# Tuning an antibody against the major cold shock protein

The target is the major cold shock protein, a small bacterial protein that binds single-stranded nucleic acids. The site is a patch of exposed aromatic side chains, mostly on its β-strands, bordered by loops rich in lysine and glutamate. The binder is an antibody Fv.

Target sequence: MAVGTVKWFNAEKGYGFIAPEDNSADVFVHFSAIQGNGFKELQENDRVEFETQDGPKGLQAANVTKL

Starting design: VH: QVQLVQSGAEVKKPGASVKVSCKASGYTFTDYSINWMRQAPGQGLEWMGWILPSSGKTTYADKFQGRVTFTLDTSISTAYMELSRLRSDDTAVYYCARRDIETYGGFAYWGQGTLVTVSS VL: DVVMTQSPLSLPVTLGQPASISCRSSQSLLLTPSYTLLHWYLQKPGQSPQLLIYLASNRASGVPDRFSGSGSGTDFTLKISRVEAEDVGVYYCMQALQDPDTFGQGTKLEIK

Folding the sequences together gives this model.
């Protein structure tokens, strides 16, 4: 599990990027990776916990939870 | 099976309004935006804007701002596009399409199109 | 707005020969170094557009492998290695990086 801050998220397109706290490369996030009830979207500057997985173009976030 | 089914062709006079429906099935309607495009005879595709069913938020292309309204009836998984003050150059096929997450913002699913003819 | 420019606008091709369509954007379409938000569509006569290529180079489901896309940043190419009769129609590139989404003018592919 890693922690990061949502750099941006586009709710209409269903994706965005997380900036990890350890200053590693930004991680792509689909809305489908977001855990919890209600709207599956993120806001700029939300603090999140997440895992990384292989995606079509590299690593992407999984099991994303707002903190 | 994701499917978008549009209302039938319409013939209108200049100055009238038209309302085109787009009924969605095969997915969770509130998870994806519905985008609207049009195509005049012999012309290319023109993006008109989108509506996000989860919030009701809309974006309209500048060309159509003030004349187009997108609405929803989530109880029947249906999106609507209403275009007012019609002119003869609004004659086109109007399409709805779902913004697709799997293709990173592409449109993998389109309605069959609705011909709107504006003539006096 | 991001301007998408296609060339050629009309493309007559002999059956079985290759075809190549160019698309240029007025701005970079890189979302990240790995993700380029450029998609290609084919509209066959009398039909709705169908997605062919997404992220510049990935074939959509059911698209034959004779279709390929390449490019990044601002210059993109769609290639058909051997044109078949069913490939007739109008090809559009589209950027999905910024609102408003914008399409190229279209390239009409014809057999002859």

Every structure and every effect on binding here is computed rather than measured. Numbering runs sequentially along each chain instead of following an antibody scheme. Binder residues are marked heavy or light, and all others belong to the target. Each step is compared with the parent, the best design so far.

## Step 1: heavy R99K and light L55W

Heavy R99, in CDR-H3, forms a salt bridge with target E12 and lies against the like-charged K13. Light L55, in CDR-L2, rests on K57. Which way, if any, do these swaps move binding?

Prediction: Sharply downward. The parent stays.

The variant has no reliable modelled pose, so contacts cannot explain the loss. Lysine may pair less well with E12, or tryptophan may be too bulky.

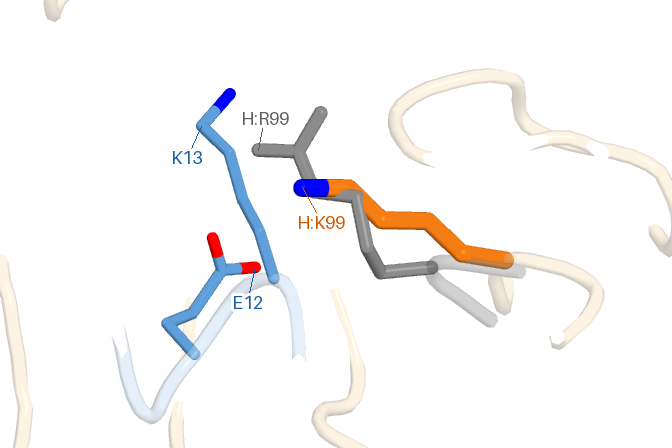
Heavy R99K near target E12 and K13, with the variant laid onto the parent's pose, the old side chain gray, the new one orange and target residues blue. Dashes in these pictures mark polar contacts in a single prediction; only those that persist from model to model count as bonds in the text.

## Step 2: heavy D31L and heavy Y104W

Heavy D31, in CDR-H1, only grazes target F31. Heavy Y104, in CDR-H3, sits against F28, H30 and P56. Does this pair bind any differently from the parent?

Prediction: No, essentially no differently. Neither swap is kept.

The leucine settles against F31, while the tryptophan keeps F28 but trades H30 and P56 for K57. Gains and losses may simply cancel.

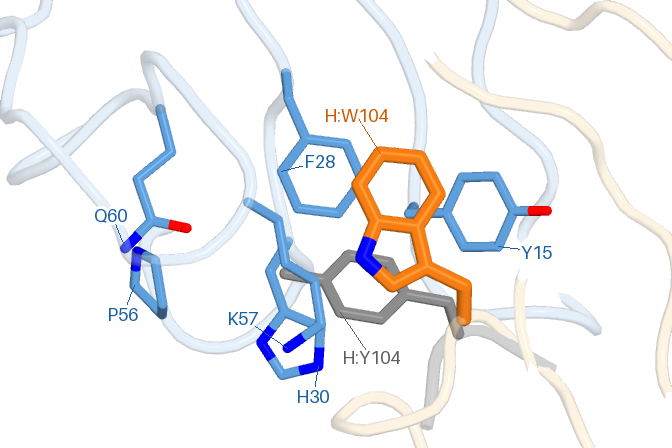
Heavy Y104W among target Y15, F28, H30, P56, K57 and Q60.

## Step 3: heavy I101R

Heavy I101, in CDR-H3, touches target G14, H30 and F31. Is arginine here bad news for binding?

Prediction: No, very good news: binding rises greatly. This becomes the parent.

The arginine stretches along E12, K13, G14, F31 and F39 and hydrogen-bonds to the backbones of A11 and K40, while its own backbone bonds to H30. It probably suits this spot because its long stem supplies packing and its tip donates hydrogen bonds to backbone carbonyls, which isoleucine's side chain cannot do.

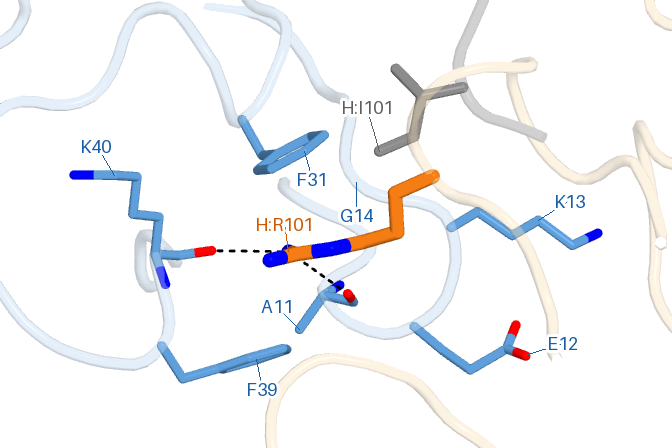
Heavy I101R with target A11, E12, K13, G14, F31, F39 and K40.

## Step 4: light L31R and light L55N

Light L31, in CDR-L1, nestles among target W8, Y15, F17 and F28. Light L55 now just brushes K57. Where does this variant stand against the parent?

Prediction: Far behind. Both swaps are dropped.

The new arginine retains only W8, and the asparagine makes no lasting contact. Heavy R101 also loses A11, E12 and K13. Putting a charge into the aromatic cluster is a plausible cause, though the second swap may contribute.

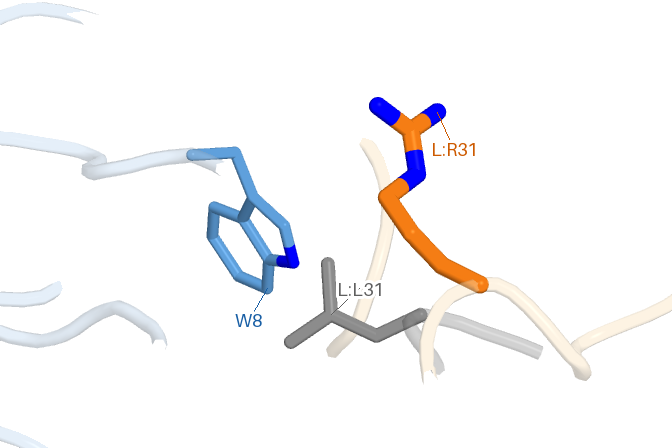
Light L31R beside target W8, with the parent laid onto the new pose.

## Step 5: heavy S54Y and light S34G

Heavy S54, in CDR-H2, touches target F39. Light S34, in CDR-L1, lies against K57 and hydrogen-bonds to its backbone. Is the pair affinity-enhancing, affinity-reducing or affinity-neutral?

Prediction: Affinity-enhancing. Both swaps join the parent.

The tyrosine still meets F39, while the glycine gives up the hydrogen bond and hardly reaches K57. These contacts do not readily explain the gain. A ring may cover F39 better, or glycine may let its loop relax.

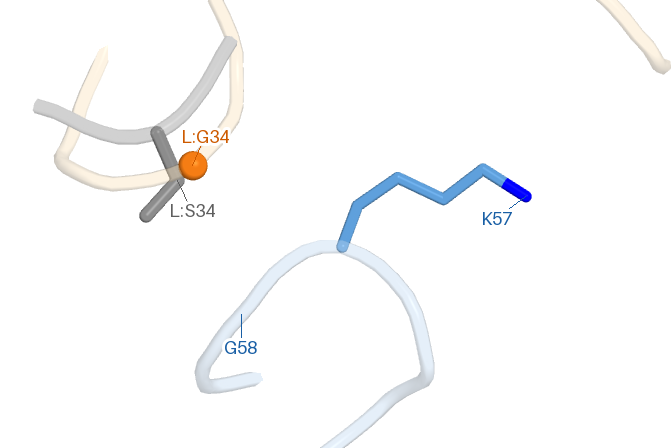
Light S34G next to target K57 and G58.

## Step 6: light L31V and light T32H

Light L31 contacts target W8, Y15, F17 and F28, and its neighbour light T32 shares the last two. True or false: with these swaps, the antibody no longer binds as well as the parent?

Prediction: True, it binds less well. The parent stays.

The histidine keeps both of threonine's partners, but the valine reaches only F17. Valine is hydrophobic yet one carbon shorter than leucine, so reach may matter here, although the histidine could share the blame.

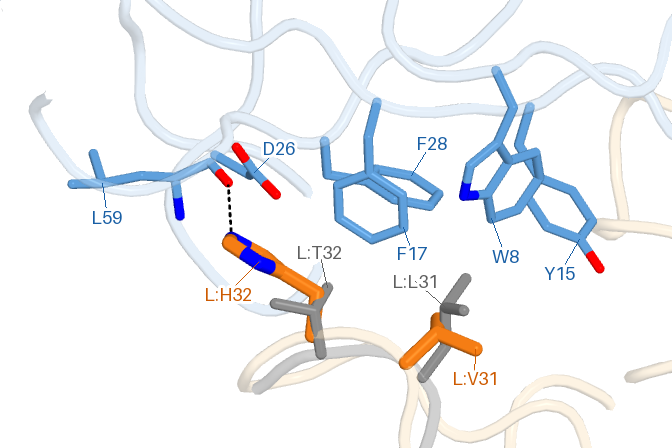
Light L31V and light T32H with target W8, Y15, F17, D26, F28 and L59.

## Step 7: heavy R101S

Heavy R101 spans target E12, K13, G14, F31 and F39, with hydrogen bonds to H30 and the K40 backbone. In what direction, if any, does serine move binding?

Prediction: Steeply downward. The arginine stays.

The serine touches only H30, and the pose shifts. Heavy E102 loses F31, heavy Y104 loses H30 and light L31 loses Y15. A small polar group apparently cannot replace a side chain long enough to anchor the antibody.

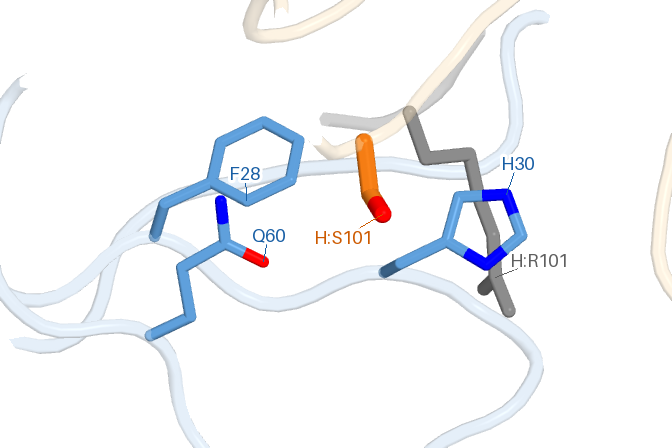
Heavy R101S near target F28, H30 and Q60, with the parent laid onto the new pose.

## Step 8: heavy Y54N

Heavy Y54 leans on target F39. Does asparagine leave the antibody binding any differently?

Prediction: No, binding is much the same. The parent keeps its tyrosine.

The asparagine also contacts F39, so a ring seems unnecessary here. This hints that light S34G mattered in step 5, but does not prove it, since tyrosine and asparagine might both outdo serine.

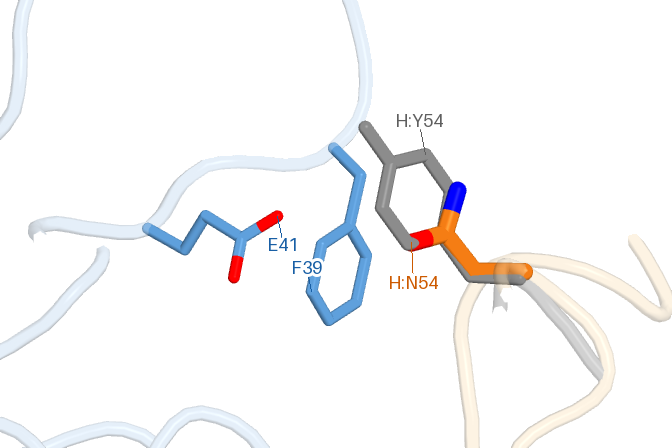
Heavy Y54N beside target F39 and E41.

## Step 9: light Y35P and light L55F

Light Y35, in CDR-L1, lies against target F28 and K57 and hydrogen-bonds to Q60. Light L55 also touches K57. Are these swaps bad news for binding?

Prediction: Yes, binding suffers badly. Neither is kept.

The proline holds only F28, and the phenylalanine merely skims Y15. Contacts change along CDR-L1: light P33 gains F17 and D26, while light L31 loses Y15 and F28 and light T32 loses F17. Proline's constrained backbone may distort the loop, though its effect cannot be separated from the phenylalanine's.

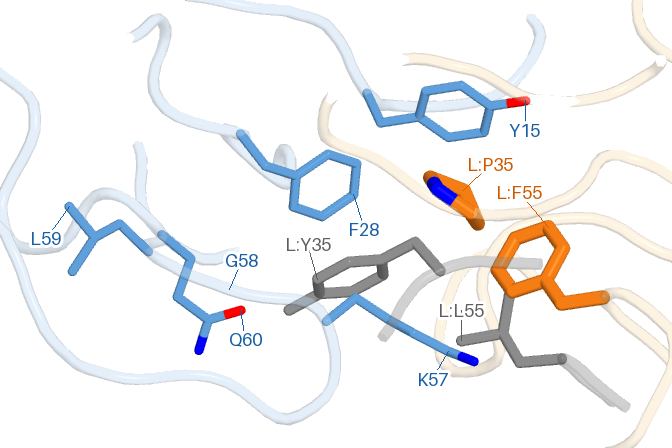
Light Y35P and light L55F with target Y15, F28 and K57 through Q60.

## Step 10: heavy R99Y and light L37D

Heavy R99 pairs with target E12 and touches K13, while light L37, in CDR-L1, rests on Y15. Where does this variant stand relative to the parent?

Prediction: A long way behind. The parent is unchanged.

The tyrosine touches K13 but cannot form the E12 salt bridge, and the aspartate scarcely meets Y15. Light D99 also loses a salt bridge to K13. Either removing the charge that faces E12 or placing a carboxylate beside an aromatic ring could be costly.

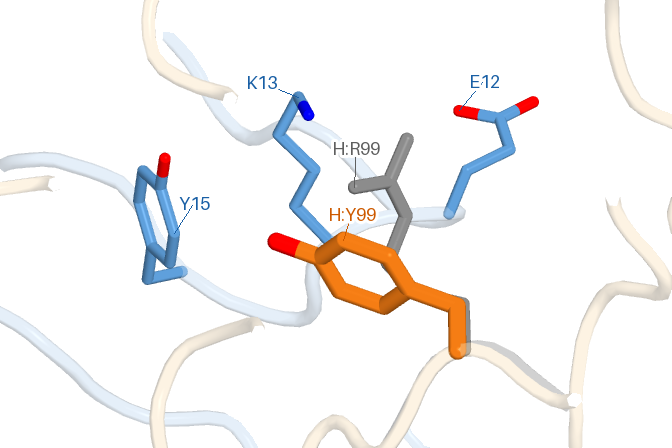
Heavy R99Y with target E12, K13 and Y15.

## Step 11: heavy L52F and light N58W

Heavy L52, in CDR-H2, contacts target F39. Light N58, in CDR-L2, has only a glancing contact with K57. Do these swaps enhance affinity, reduce it or leave it alone?

Prediction: They enhance it. Both are carried forward.

The phenylalanine covers A11 and E12 as well as F39, and the tryptophan lies on P56 and K57. Heavy D31 gains F39 and heavy Y54 hydrogen-bonds to E41, while light D99 and light D101 lose their salt bridges to K13. Broader packing on the target's loops probably outweighs that loss, though neither ring can be credited alone.

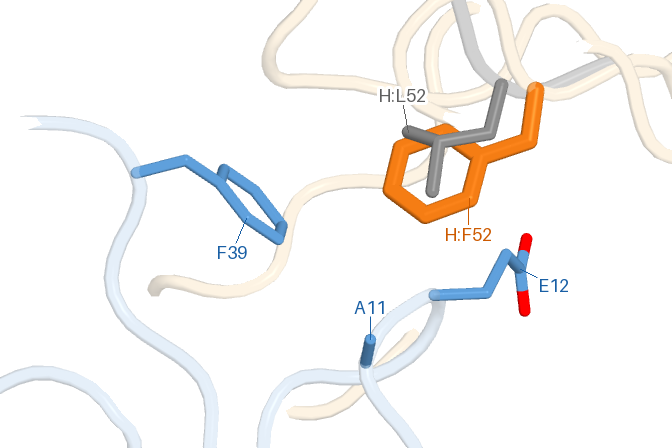
Heavy L52F with target A11, E12 and F39.

## Step 12: heavy E102D and light L97Y

Heavy E102, in CDR-H3, sits against target F31. Light L97, in CDR-L3, only brushes K13. True or false: this variant no longer binds as well as the parent?

Prediction: False; it binds about as well. The parent stays.

Each new residue keeps its predecessor's contact, which may be why little changes. Light D101 regains its salt bridge to K13 without evident benefit.

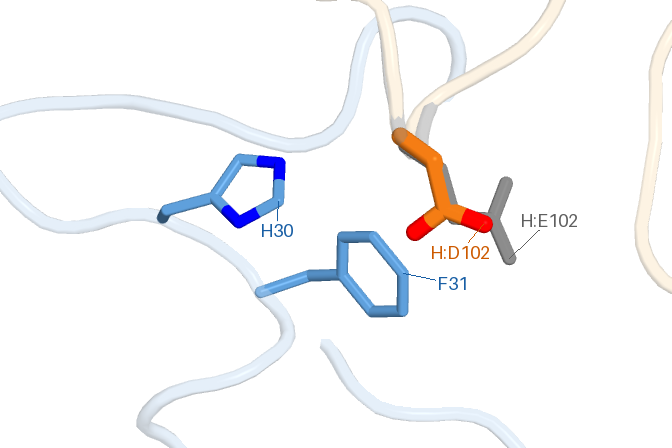
Heavy E102D beside target H30 and F31.

## Step 13: light D101Q

Light D101, in CDR-L3, is only just within reach of target K13 in this parent. Which way, if any, does removing its charge move binding?

Prediction: Neither way; it stays about level. The swap is not kept.

The glutamine likewise grazes K13, so there was probably little to lose at this position. Heavy R99 loses packing against E12 and K13, and heavy Y104 against Y15, at no clear predicted cost.

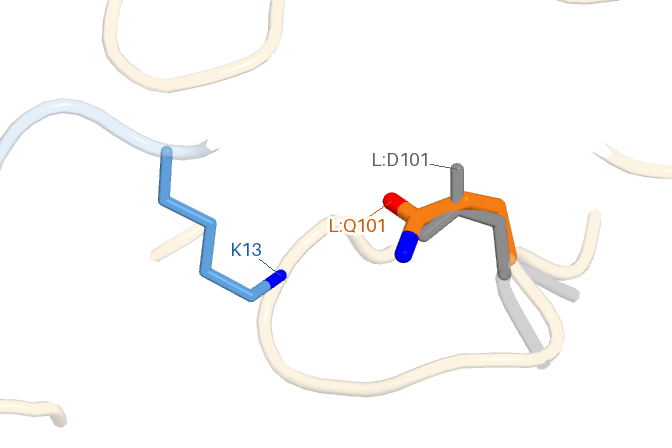
Light D101Q near target K13.

## Step 14: heavy R101I

Heavy R101 still contacts target E12, K13, G14, F31 and F39 and bonds to H30 and the K40 backbone. With the other retained swaps in place, does restoring isoleucine make the antibody bind any differently?

Prediction: Yes, far more weakly. The arginine stays.

The isoleucine rests on H30, and its backbone bonds to Q60. The antibody shifts, with heavy S33 letting go of E12, heavy D31 moving from F39 to S32 and heavy F52 picking up F31. As with serine, the likely cause is the loss of an anchor that holds the pose.

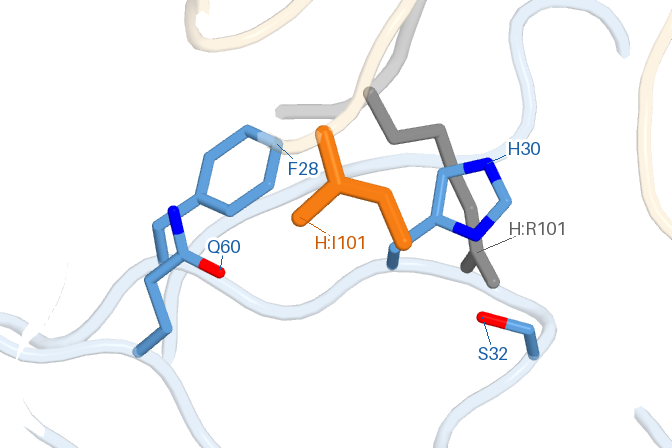
Heavy R101I near target F28, H30, S32 and Q60, with the parent laid onto the new pose.

## Step 15: light L97D

Light L97 makes only faint contact with the positively charged target K13. Is aspartate here bad news for binding?

Prediction: Yes, binding suffers. The leucine stays.

The aspartate finds no stable partner on the target. Light D99 and light D101 regain salt bridges to K13, but heavy Y104 loses Y15 and light L31 loses F17 and F28. Since tyrosine was tolerated here in step 12, the added charge may be the problem, perhaps drawing the loop toward K13 at the expense of aromatic packing.

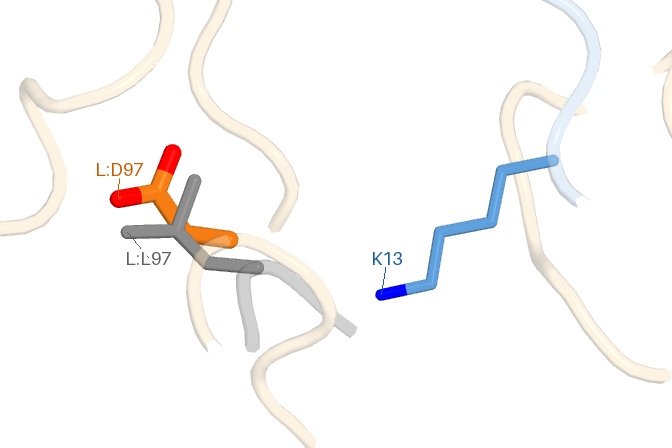
Light L97D near target K13.

## The resulting design: heavy L52F, S54Y and I101R with light S34G and N58W

The best design is the one from step 11. It is predicted to bind far better than the start, with a confidently modelled interface.

Final design: VH: QVQLVQSGAEVKKPGASVKVSCKASGYTFTDYSINWMRQAPGQGLEWMGWIFPYSGKTTYADKFQGRVTFTLDTSISTAYMELSRLRSDDTAVYYCARRDRETYGGFAYWGQGTLVTVSS VL: DVVMTQSPLSLPVTLGQPASISCRSSQSLLLTPGYTLLHWYLQKPGQSPQLLIYLASWRASGVPDRFSGSGSGTDFTLKISRVEAEDVGVYYCMQALQDPDTFGQGTKLEIK

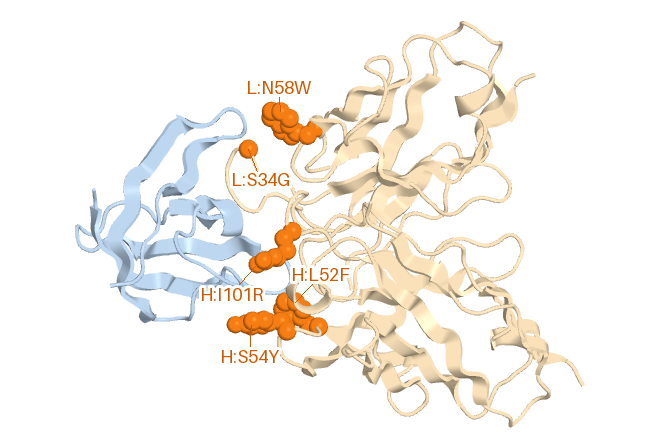
The whole final complex, with the target pale blue, the binder pale orange and side chains that differ from the start as orange spheres.

## What this target wants from a binder

The predictions most clearly favor arginine at heavy 101, where it packs from target E12 across to F39 and bonds to the K40 backbone. Single swaps show that neither isoleucine nor serine can stand in.

Paired swaps give less certain guidance. They favor keeping light L31, light Y35 and light L37 as uncharged cover for the target's W8, Y15, F17 and F28, along with heavy R99 opposite E12 and light L55 beside K57. They also favor large aromatics at heavy 52 and light 58 together, facing F39 and the P56–K57 loop, and glycine at light 34 combined with tyrosine or asparagine at heavy 54.

The predictions argue against charged or shortened side chains on the aromatic patch, proline at light 35 and aspartate at light 97. Heavy 102 and light 101 appear to tolerate conservative changes, and extra salt bridges to target K13 bring no evident predicted gain, least of all when aromatic packing is lost along the way.